# Reshaping an antibody against a bacterial SCP-2 protein

A glutamate on a loop was the only acidic residue in the site studied here, a largely helical and nonpolar surface of a bacterial SCP-2 sterol transfer family protein. The binder was an antibody Fv, with VH and VL each numbered sequentially.

Target: MSLQSFTEQVAKIASTATGLKGSVKFSFNEGVVFIDPTQQPYAVSNDNKDADCTISLSLDDAMKLLSGELNPVTAFMFGKLKVSGDTGIAMKIAQIIGK

Starting Fv: VH: EVQLQQSGAELVRPGASVKLSCTASGFRILLFIIHWVKQRPEQGLEWIGRISALVDVTRYAPKFQDKATITADTSSNTAYLQLSSLTSEDTAVYYCTRTDPFGLISFQYWGQGTTLTVSS VL: DIQMTQTTSSLSASLGDRVTISCRASQDIYNSLNWYQQKPDGTVKLLIYYTSFLLSGVPSRFSGSGSGTDYSLTISNLEQEDIATYFCQQDFSALDTFGGGTKVEIK

Predicted starting complex, target first:
């Protein structure tokens, strides 16, 4: 799985997404995928900008989430996925226990 | 309003194949994971497998690996379950359901079920 | 494969009773356990996800508990509409599995 391939999948999601109230950055060892919600459709790039919410995980685990191979709860509980910044934005992307 | 509409009942002979459909409204199947579940008469629920159309990945329970083929057509917003080499053990109701790849809630939305009868 | 066992296949109870349905996993599933209700007409509803979280719109008389390999669904005050079969399901592993179901009847 490549950063380019993941970026293309995120762009598909972003093409119809609405309601995101701040910028989101997926952070991998291979680079980043940055989502800017101030444009329609949302702009997606690999520019490493500061974001309102940063989601850190391996690229392999990100693909496992998209395929349904990895449970989001398991990812959070075992530290495979970490969130920094505005956690309300992360909740729109993934459901978290307690909502 | 999220809905999954399944194709109508099927009566087929042993050895044939059948293709069942599950059409989504209120969401795009491209962005969700579609699952298929089998229930034999007076029996429990069995998970058959899933498809993620976004990344074009399917997964099957081992029991169904050589029986079932799950596909999706994003242009018609429809998922399919194909069953091959039908036997009486394939007589069941088949449900489709969905999960969100990033969501915590499991199978919240279910199709109405499609009854398949395999009779000689 | 993670096997899910509901040892009680059928139970009868009176209206107003407290009913507890058990579910056991063949290995630790780290609370990744969901409960479903199937009415006699075949309609399936999610009741509880992640062991104890009640889906919006599900009556508060339903509750879930457990950890490790042992989980339960409790109906605190059985009502006529609760006549159904109840299934547990684990989604910890990439291979989802269901319990065999527990049918609840009013005696």
């Amino acid at each position: 799985m490549s950063l380019q391939s993941f970026t293309e999948q995120v762009a598909k999601i972003a093409s119809t997404a609405t309601g995101l109230k701040g910028s989101v950055k997926f952070s991998f060892n291979e680079g980043v995928v940055f989502i800017d919600p101030t444009q329609q459709p949302y702009a997606v790039s690999n520019d490493n900008k500061d974001a309102d919410c940063t989601i850190s995980l391996s690229l392999d685990d990100a693909m496992k989430l998209l395929s349904g191979e990895l449970n989001p709860v398991t990812a959070f509980m075992f530290g495979k996925l970490k969130v920094s910044g505005d956690t309300g934005i992360a909740m729109k992307i993934a459901q978290i226990i307690g909502k | 309003e999220v809905q999954l509409q399944q194709s109508g009942a099927e009566l087929v002979r042993p050895g044939a194949s059948v293709k069942l459909s599950c059409t989504a409204s209120g969401f795009r199947i491209l962005l969700f994971i579609i699952h298929w579940v089998k229930q034999r008469p007076e029996q429990g629920l069995e998970w058959i497998g899933r498809i993620s159309a976004l990344v074009d990945v399917t997964r099957y329970a081992p029991k169904f690996q050589d029986k079932a083929t799950i596909t999706a057509d994003t242009s018609s917003n429809t998922a399919y379950l194909q069953l091959s080499s039908l036997t009486s053990e394939d007589t069941a109701v088949y449900y489709c359901t969905r999960t969100d790849p990033f969501g915590l809630i499991s199978f919240q939305y279910w199709g109405q079920g499609t009854t398949l009868t395999v009779s000689s | 494969d993670i096997q899910m066992t509901q040892t009680t296949s059928s139970l009868s109870a009176s209206l107003g009773d407290r009913v507890t349905i058990s579910c056991r996993a063949s290995q630790d599933i780290y609370n990744s356990l969901n409960w479903y209700q199937q009415k006699p007409d075949g309609t399936v509803k999610l009741l509880i996800y992640y062991t104890s979280f009640l889906l919006s719109g599900v009556p508060s008389r339903f509750s879930g508990s457990g950890s490790g390999t042992d989980y339960s669904l409790t109906i605190s005050n059985l009502e006529q509409e609760d006549i159904a079969t109840y299934f547990c399901q684990q989604d910890f592993s990439a291979l989802d599995t269901f319990g065999g179901g527990t049918k609840v009847e009013i005696k």

All structures were predicted, and every verdict on binding was computed from them rather than measured.

In the starting model, VH R50 and R59 formed salt bridges with that glutamate, target E69. Other VH residues gathered around target I13, L66 and S67, while VL covered target V73, T74 and F78. Each variant was compared with the parent sequence, meaning the best design up to that point.

## 1. VH V55->Y

VH V55, in CDR-H2, rested against target M63, L66 and S67. Our model suggested that tyrosine here severely hindered recognition of the target. No reliable bound arrangement emerged, perhaps because the ring was too large for the space valine had filled.

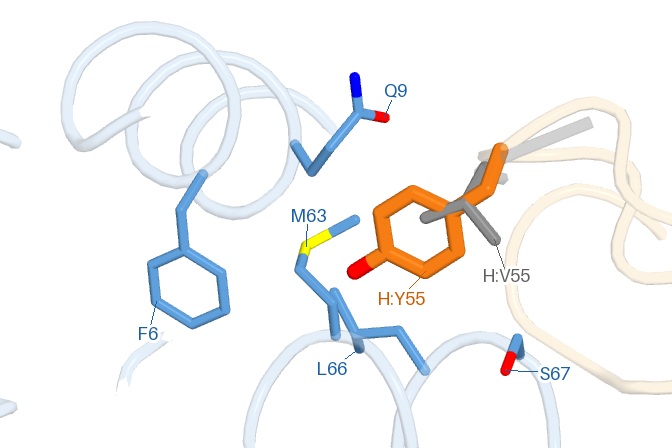
VH V55->Y laid onto the parent's pose near target M63, L66 and S67, with the old side chain gray, the new one orange and target residues blue. These views use one predicted model apiece and draw its polar contacts as dashes; the text follows the consensus of the predictions, so the two can differ.

## 2. VH L54->T, V57->P and I105->M

VH L54 lay against target Q9, K12, I13 and L66, VH V57 touched target S67, and VH I105 had no lasting contact. Set against the parent sequence, this variant was a far weaker predicted binder. Its placement was uncertain. Threonine's smaller nonpolar surface or proline's constraint on CDR-H2 could have been responsible.

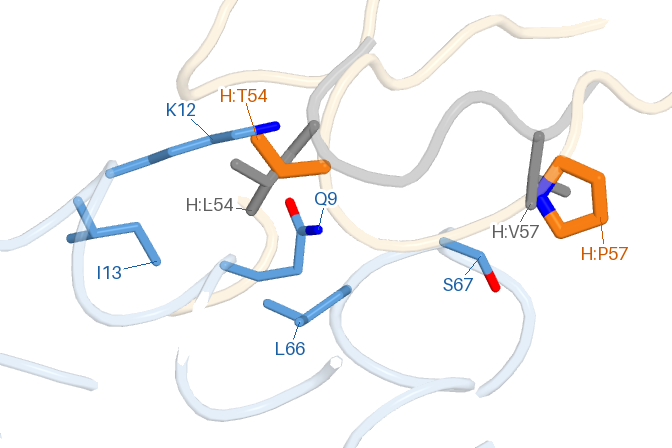
VH L54->T and V57->P laid onto the parent's pose near target K12, I13, L66 and S67.

## 3. VH L31->G and VL Y50->L

VH L31, in CDR-H1, contacted target I13, and VL Y50, in CDR-L2, contacted target V73. The variant's predicted affinity was maintained, and the parent sequence stayed. Glycine only grazed target I97, while leucine kept the contact with target V73, suggesting that this contact needed no aromatic ring.

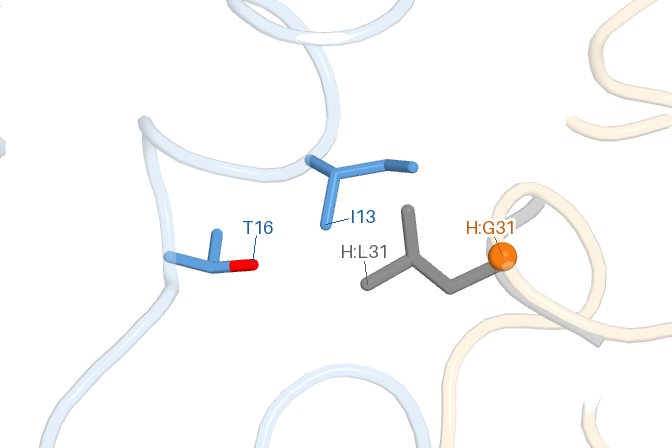
VH L31->G beside target I13 and T16.

## 4. VH R28->K and L31->G

VH R28 brushed target S15 and T16, near the contact between VH L31 and target I13. Were the binder to take on both substitutions, the expected result would be essentially unchanged binding. Neither new residue held a contact, so the old side chains seemed dispensable. The parent sequence was kept.

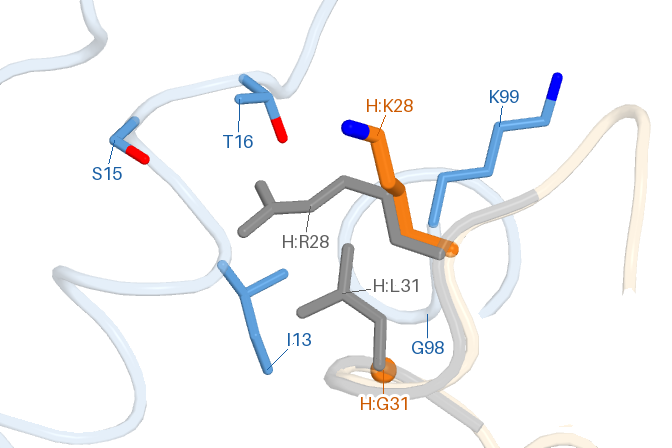
VH R28->K and L31->G near target I13, S15 and T16.

## 5. VL Y30->R

VL Y30, in CDR-L1, leaned on target F78. Our model suggested that arginine hindered recognition. It still reached target F78, but VH F102 lost touch with target A94. A flexible, charged side chain was probably a poorer partner for phenylalanine than tyrosine's ring.

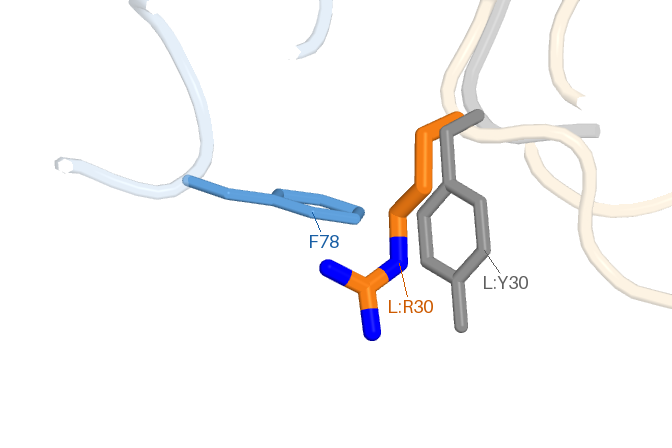
VL Y30->R beside target F78.

## 6. VL S32->M

VL S32, also in CDR-L1, only skimmed target N71 and T74. The methionine variant was a stronger predicted binder than the parent sequence and replaced it. Methionine settled against target V73 and T74, although VH F102 no longer met target A94 and VH L104 left target V73. The longer, nonpolar side chain likely covered surface that serine could not reach.

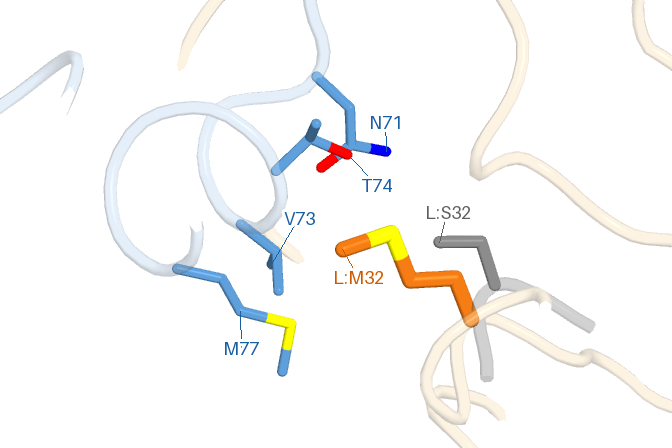
VL S32->M among target N71, V73, T74 and M77.

## 7. VH L31->D

This substitution put an acid where VH L31 met target I13. Predicted affinity decreased sharply, and the complex could not be modelled with confidence. Since glycine had been tolerated, the likely problem was placing a carboxylate against nonpolar surface, more than losing leucine.

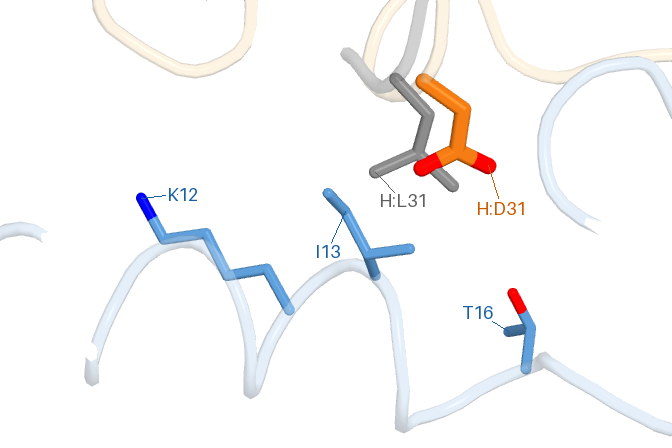
VH L31->D laid onto the parent's pose near target K12, I13 and T16.

## 8. VH R59->P

VH R59, in CDR-H2, lay against target E69 and formed a salt bridge with it. Were the binder to take on proline, the predicted result would be a large loss of binding. No dependable pose was found. Proline removed the positive charge and may also have distorted the backbone.

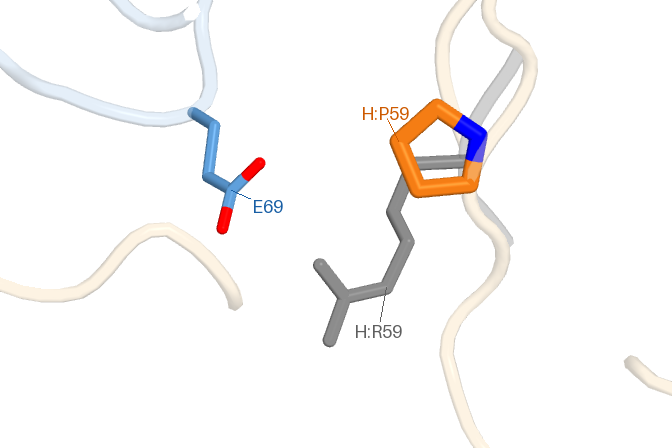
VH R59->P beside target E69.

## 9. VH I33->T

VH I33, in CDR-H1, made only glancing contact with target L65 through G68. Our model suggested that threonine greatly hindered recognition, leaving no convincing complex. Such light contacts did not explain the result, though isoleucine may have supported the neighboring binder loops.

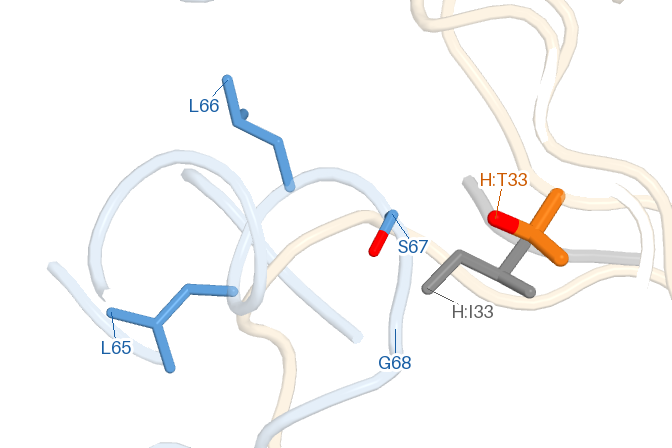
VH I33->T near target L65, L66, S67 and G68.

## 10. VH D100->R and P101->I

In CDR-H3, VH D100 touched target I97 and G98 and hydrogen-bonded to the latter's backbone, while VH P101 sat on target L66. Set against the parent sequence, the variant was a stronger predicted binder, and both substitutions were carried forward.

Arginine hydrogen-bonded to the backbone of target Q95, and isoleucine stayed on target L66. Arginine can donate hydrogen bonds to exposed carbonyls near a helix end, and isoleucine suits a leucine neighbor, but their contributions could not be separated.

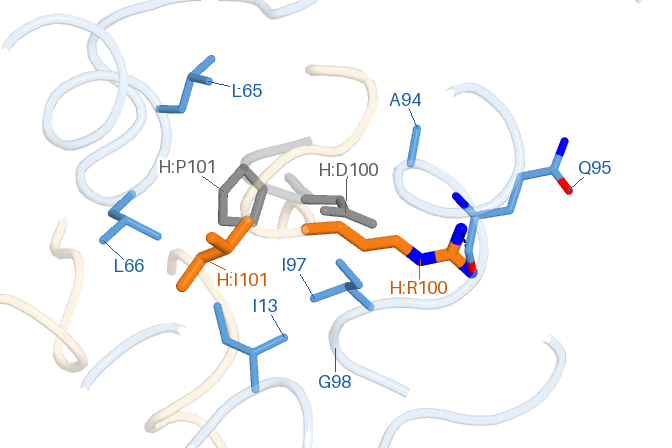
VH D100->R and P101->I near target L66, Q95, I97 and G98.

## 11. VH L31->M and F102->I

VH L31 touched target I13, and VH F102, in CDR-H3, pressed on target L65 and L66. The variant's predicted affinity decreased. Methionine reached target K12 and I13, while isoleucine met target L65, P72, A94 and I97 but not L66. VH R100 and I101 also gained contacts, with target G98 and I97 respectively. Broader contact may not have made up for the aromatic ring's fit, though neither substitution was isolated.

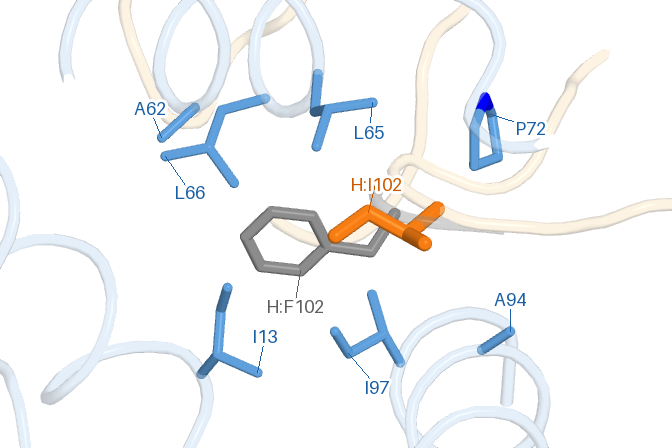
VH F102->I among target L65, L66, P72, A94 and I97.

## 12. VH L31->F

Here phenylalanine alone replaced the VH leucine against target I13. Were the binder to adopt it, the modelled result would be no appreciable change in binding, so the parent sequence stayed. The ring spanned target K12, I13 and G98, and VH R100 gained a hydrogen bond to the backbone of target I97. The position evidently had room for bulk without rewarding it.

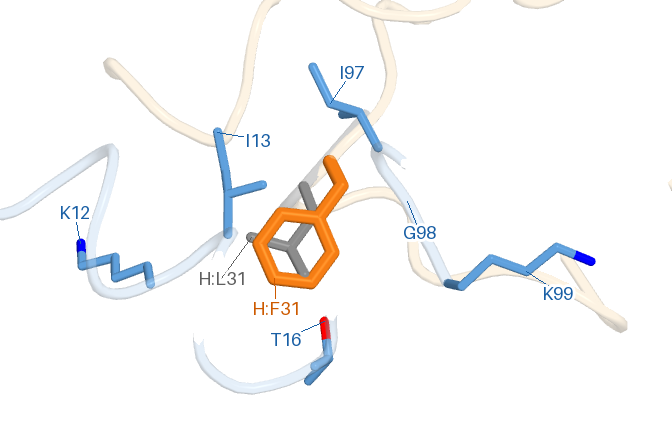
VH L31->F near target K12, I13 and G98.

## 13. VH F32->Y and F102->L, with VL Y30->T

VH F32 touched target G98, VH F102 lay on target L65 and L66, and VL Y30 covered target M77 and F78. Our model suggested that these substitutions together strongly hindered recognition.

Tyrosine merely brushed target K99, leucine exchanged target L66 for I97, and threonine kept only target M77. VL D91 also lost its backbone hydrogen bond to target N71. Giving up aromatic packing in both chains was a plausible cause, although no single substitution could be blamed.

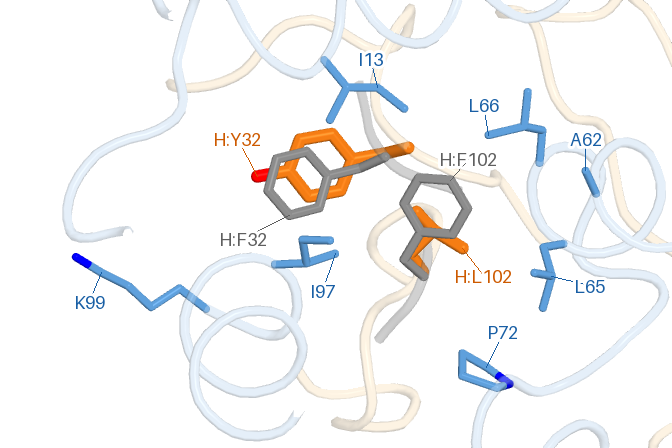
VH F32->Y and F102->L near target L65, L66, I97 and K99.

## 14. VH L31->S and R50->K, with VL D91->R

VH L31 contacted target I13. VH R50, in CDR-H2, lay along target E69, formed a salt bridge with it and hydrogen-bonded to the backbone of target G68. VL D91, in CDR-L3, bonded to target N71 through its own backbone. The variant was a weaker predicted binder than the parent sequence.

Serine only skimmed target I13 and T16, lysine kept the polar interactions but not the packing, and VL R91 retained the backbone bond. VH L30 gained contact with target K12, and VH L104 a backbone hydrogen bond with target A94. Looser packing may have mattered, but the contacts gave no clear explanation.

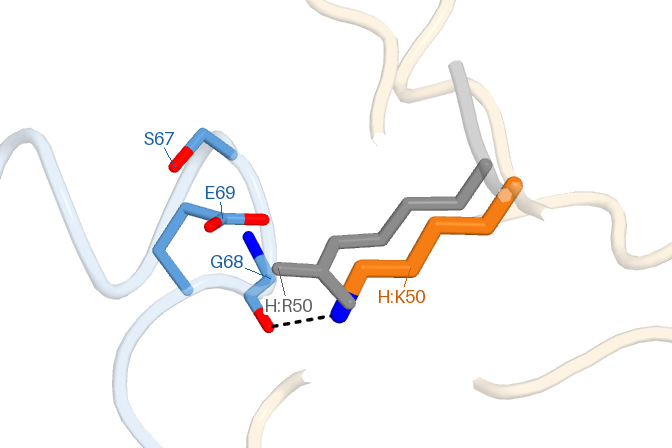
VH R50->K beside target S67, G68 and E69.

## 15. VH R50->N, V57->Y and R100->S

VH R50 engaged target G68 and E69, VH V57 touched target S67, and VH R100 bonded to the backbone of target Q95. The variant's predicted affinity decreased greatly.

Asparagine made no lasting contact, and serine only grazed target I97 and G98. Tyrosine lay on target S67 and E69 and hydrogen-bonded to the glutamate, but VH R59 lost its salt bridge and VH V55 left target M63. A neutral hydrogen bond was probably poor compensation for the lost charge pairing.

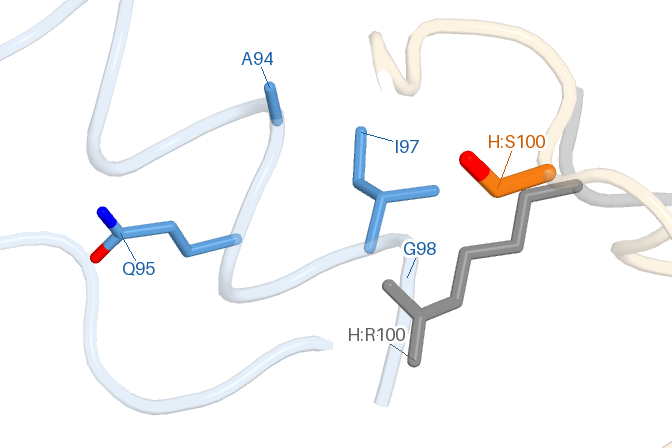
VH R100->S near target A94, Q95, I97 and G98.

## 16. VH L31->F and Q108->E, with VL A94->S

VH L31 touched target I13, VH Q108 had no steady contact, and VL A94, in CDR-L3, rested on target E69. Were the binder to take on all three substitutions, the predicted result would be improved binding. This variant became the parent sequence.

Serine added a hydrogen bond to target E69, phenylalanine covered target K12, I13, I97 and G98, and VH E108 made no lasting contact. VH R100 bonded to the backbone of target A94 and VH I101 reached target I97, while VH V55 left target M63. Because VH L31->F alone had made little difference, serine's hydroxyl was an attractive explanation, but it was never tested separately.

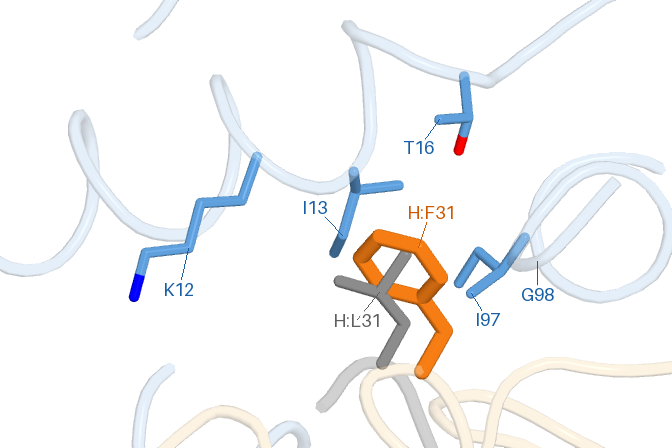
VH L31->F among target K12, I13, I97 and G98.

## 17. VH V55->I and VL F92->P

VH V55 now touched target Q9, L66 and S67, while VL F92, in CDR-L3, lay on target T74 and F78. Our model suggested that the pair hindered recognition.

Isoleucine added target M63, but proline made no lasting contact. VH R50 lost its bonds to target G68 and E69, and VL M32 left target T74. New contacts of VH L54 with target L66 and VL D91 with target N71 apparently did not compensate. Losing the ring, or shifting either loop, could have accounted for the decline.

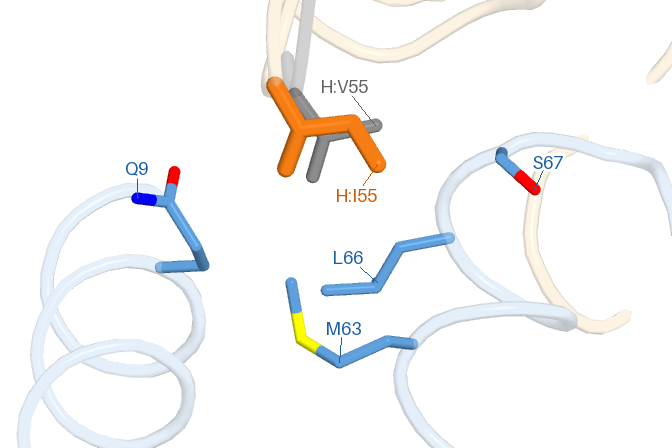
VH V55->I among target Q9, M63, L66 and S67.

## 18. VL D91->Y

VL D91 hydrogen-bonded to target N71 through its backbone. The tyrosine variant was an equivalent predicted binder, and the parent sequence was retained. The bond persisted, and VH I105 gained contact with target N71. Side-chain identity probably mattered little to a bond made by the main chain.

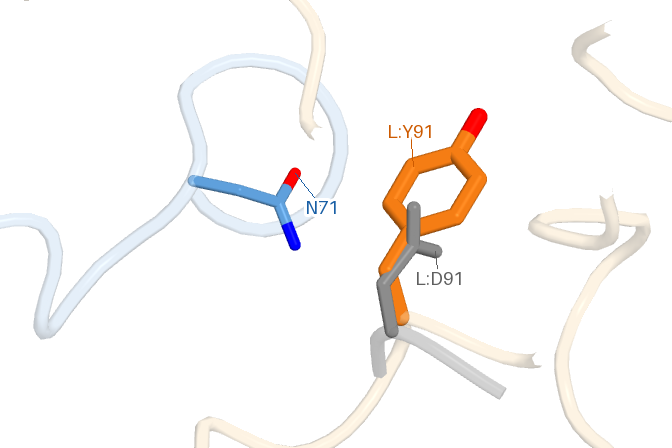
VL D91->Y beside target N71.

## What this target wants from a binder

The best design was variant 16, which carried VH L31->F, D100->R, P101->I and Q108->E with VL S32->M and A94->S. Its interface was modelled confidently, and its predicted binding was far better than that of the starting Fv.

Final Fv: VH: EVQLQQSGAELVRPGASVKLSCTASGFRILFFIIHWVKQRPEQGLEWIGRISALVDVTRYAPKFQDKATITADTSSNTAYLQLSSLTSEDTAVYYCTRTRIFGLISFEYWGQGTTLTVSS VL: DIQMTQTTSSLSASLGDRVTISCRASQDIYNMLNWYQQKPDGTVKLLIYYTSFLLSGVPSRFSGSGSGTDYSLTISNLEQEDIATYFCQQDFSSLDTFGGGTKVEIK

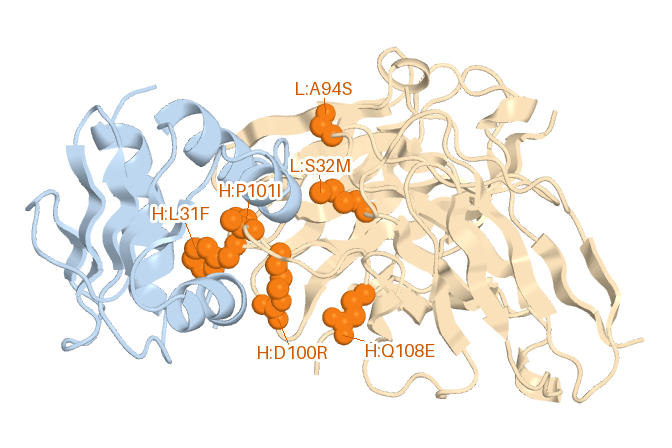
The whole final complex, with the target pale blue, the binder pale orange and side chains that differ from the start as orange spheres.

The predictions favored surrounding target E69 with positive charge and hydrogen-bond donors: arginines at VH 50 and 59 and, more tentatively, serine at VL 94. Over target L65, L66 and I97 they favored nonpolar packing from VH I101 and F102, with VH R100 reaching the nearby target backbone, although positions 100 and 101 improved only as a pair. Aliphatic residues at VH 33, 54, 55 and 57 were best left in place. On the other side, methionine at VL 32 suited target V73 and T74, and aromatic rings at VL 30 and 92 suited target F78.

VH 31 accepted glycine or phenylalanine, and VL 91 accepted tyrosine. The predictions argued against aspartate at VH 31, tyrosine at VH 55, threonine at VH 33, proline at VH 59 and arginine at VL 30. Less directly, they also discouraged combinations that replaced VH R50, VH F102 or VL F92, even when new contacts appeared elsewhere.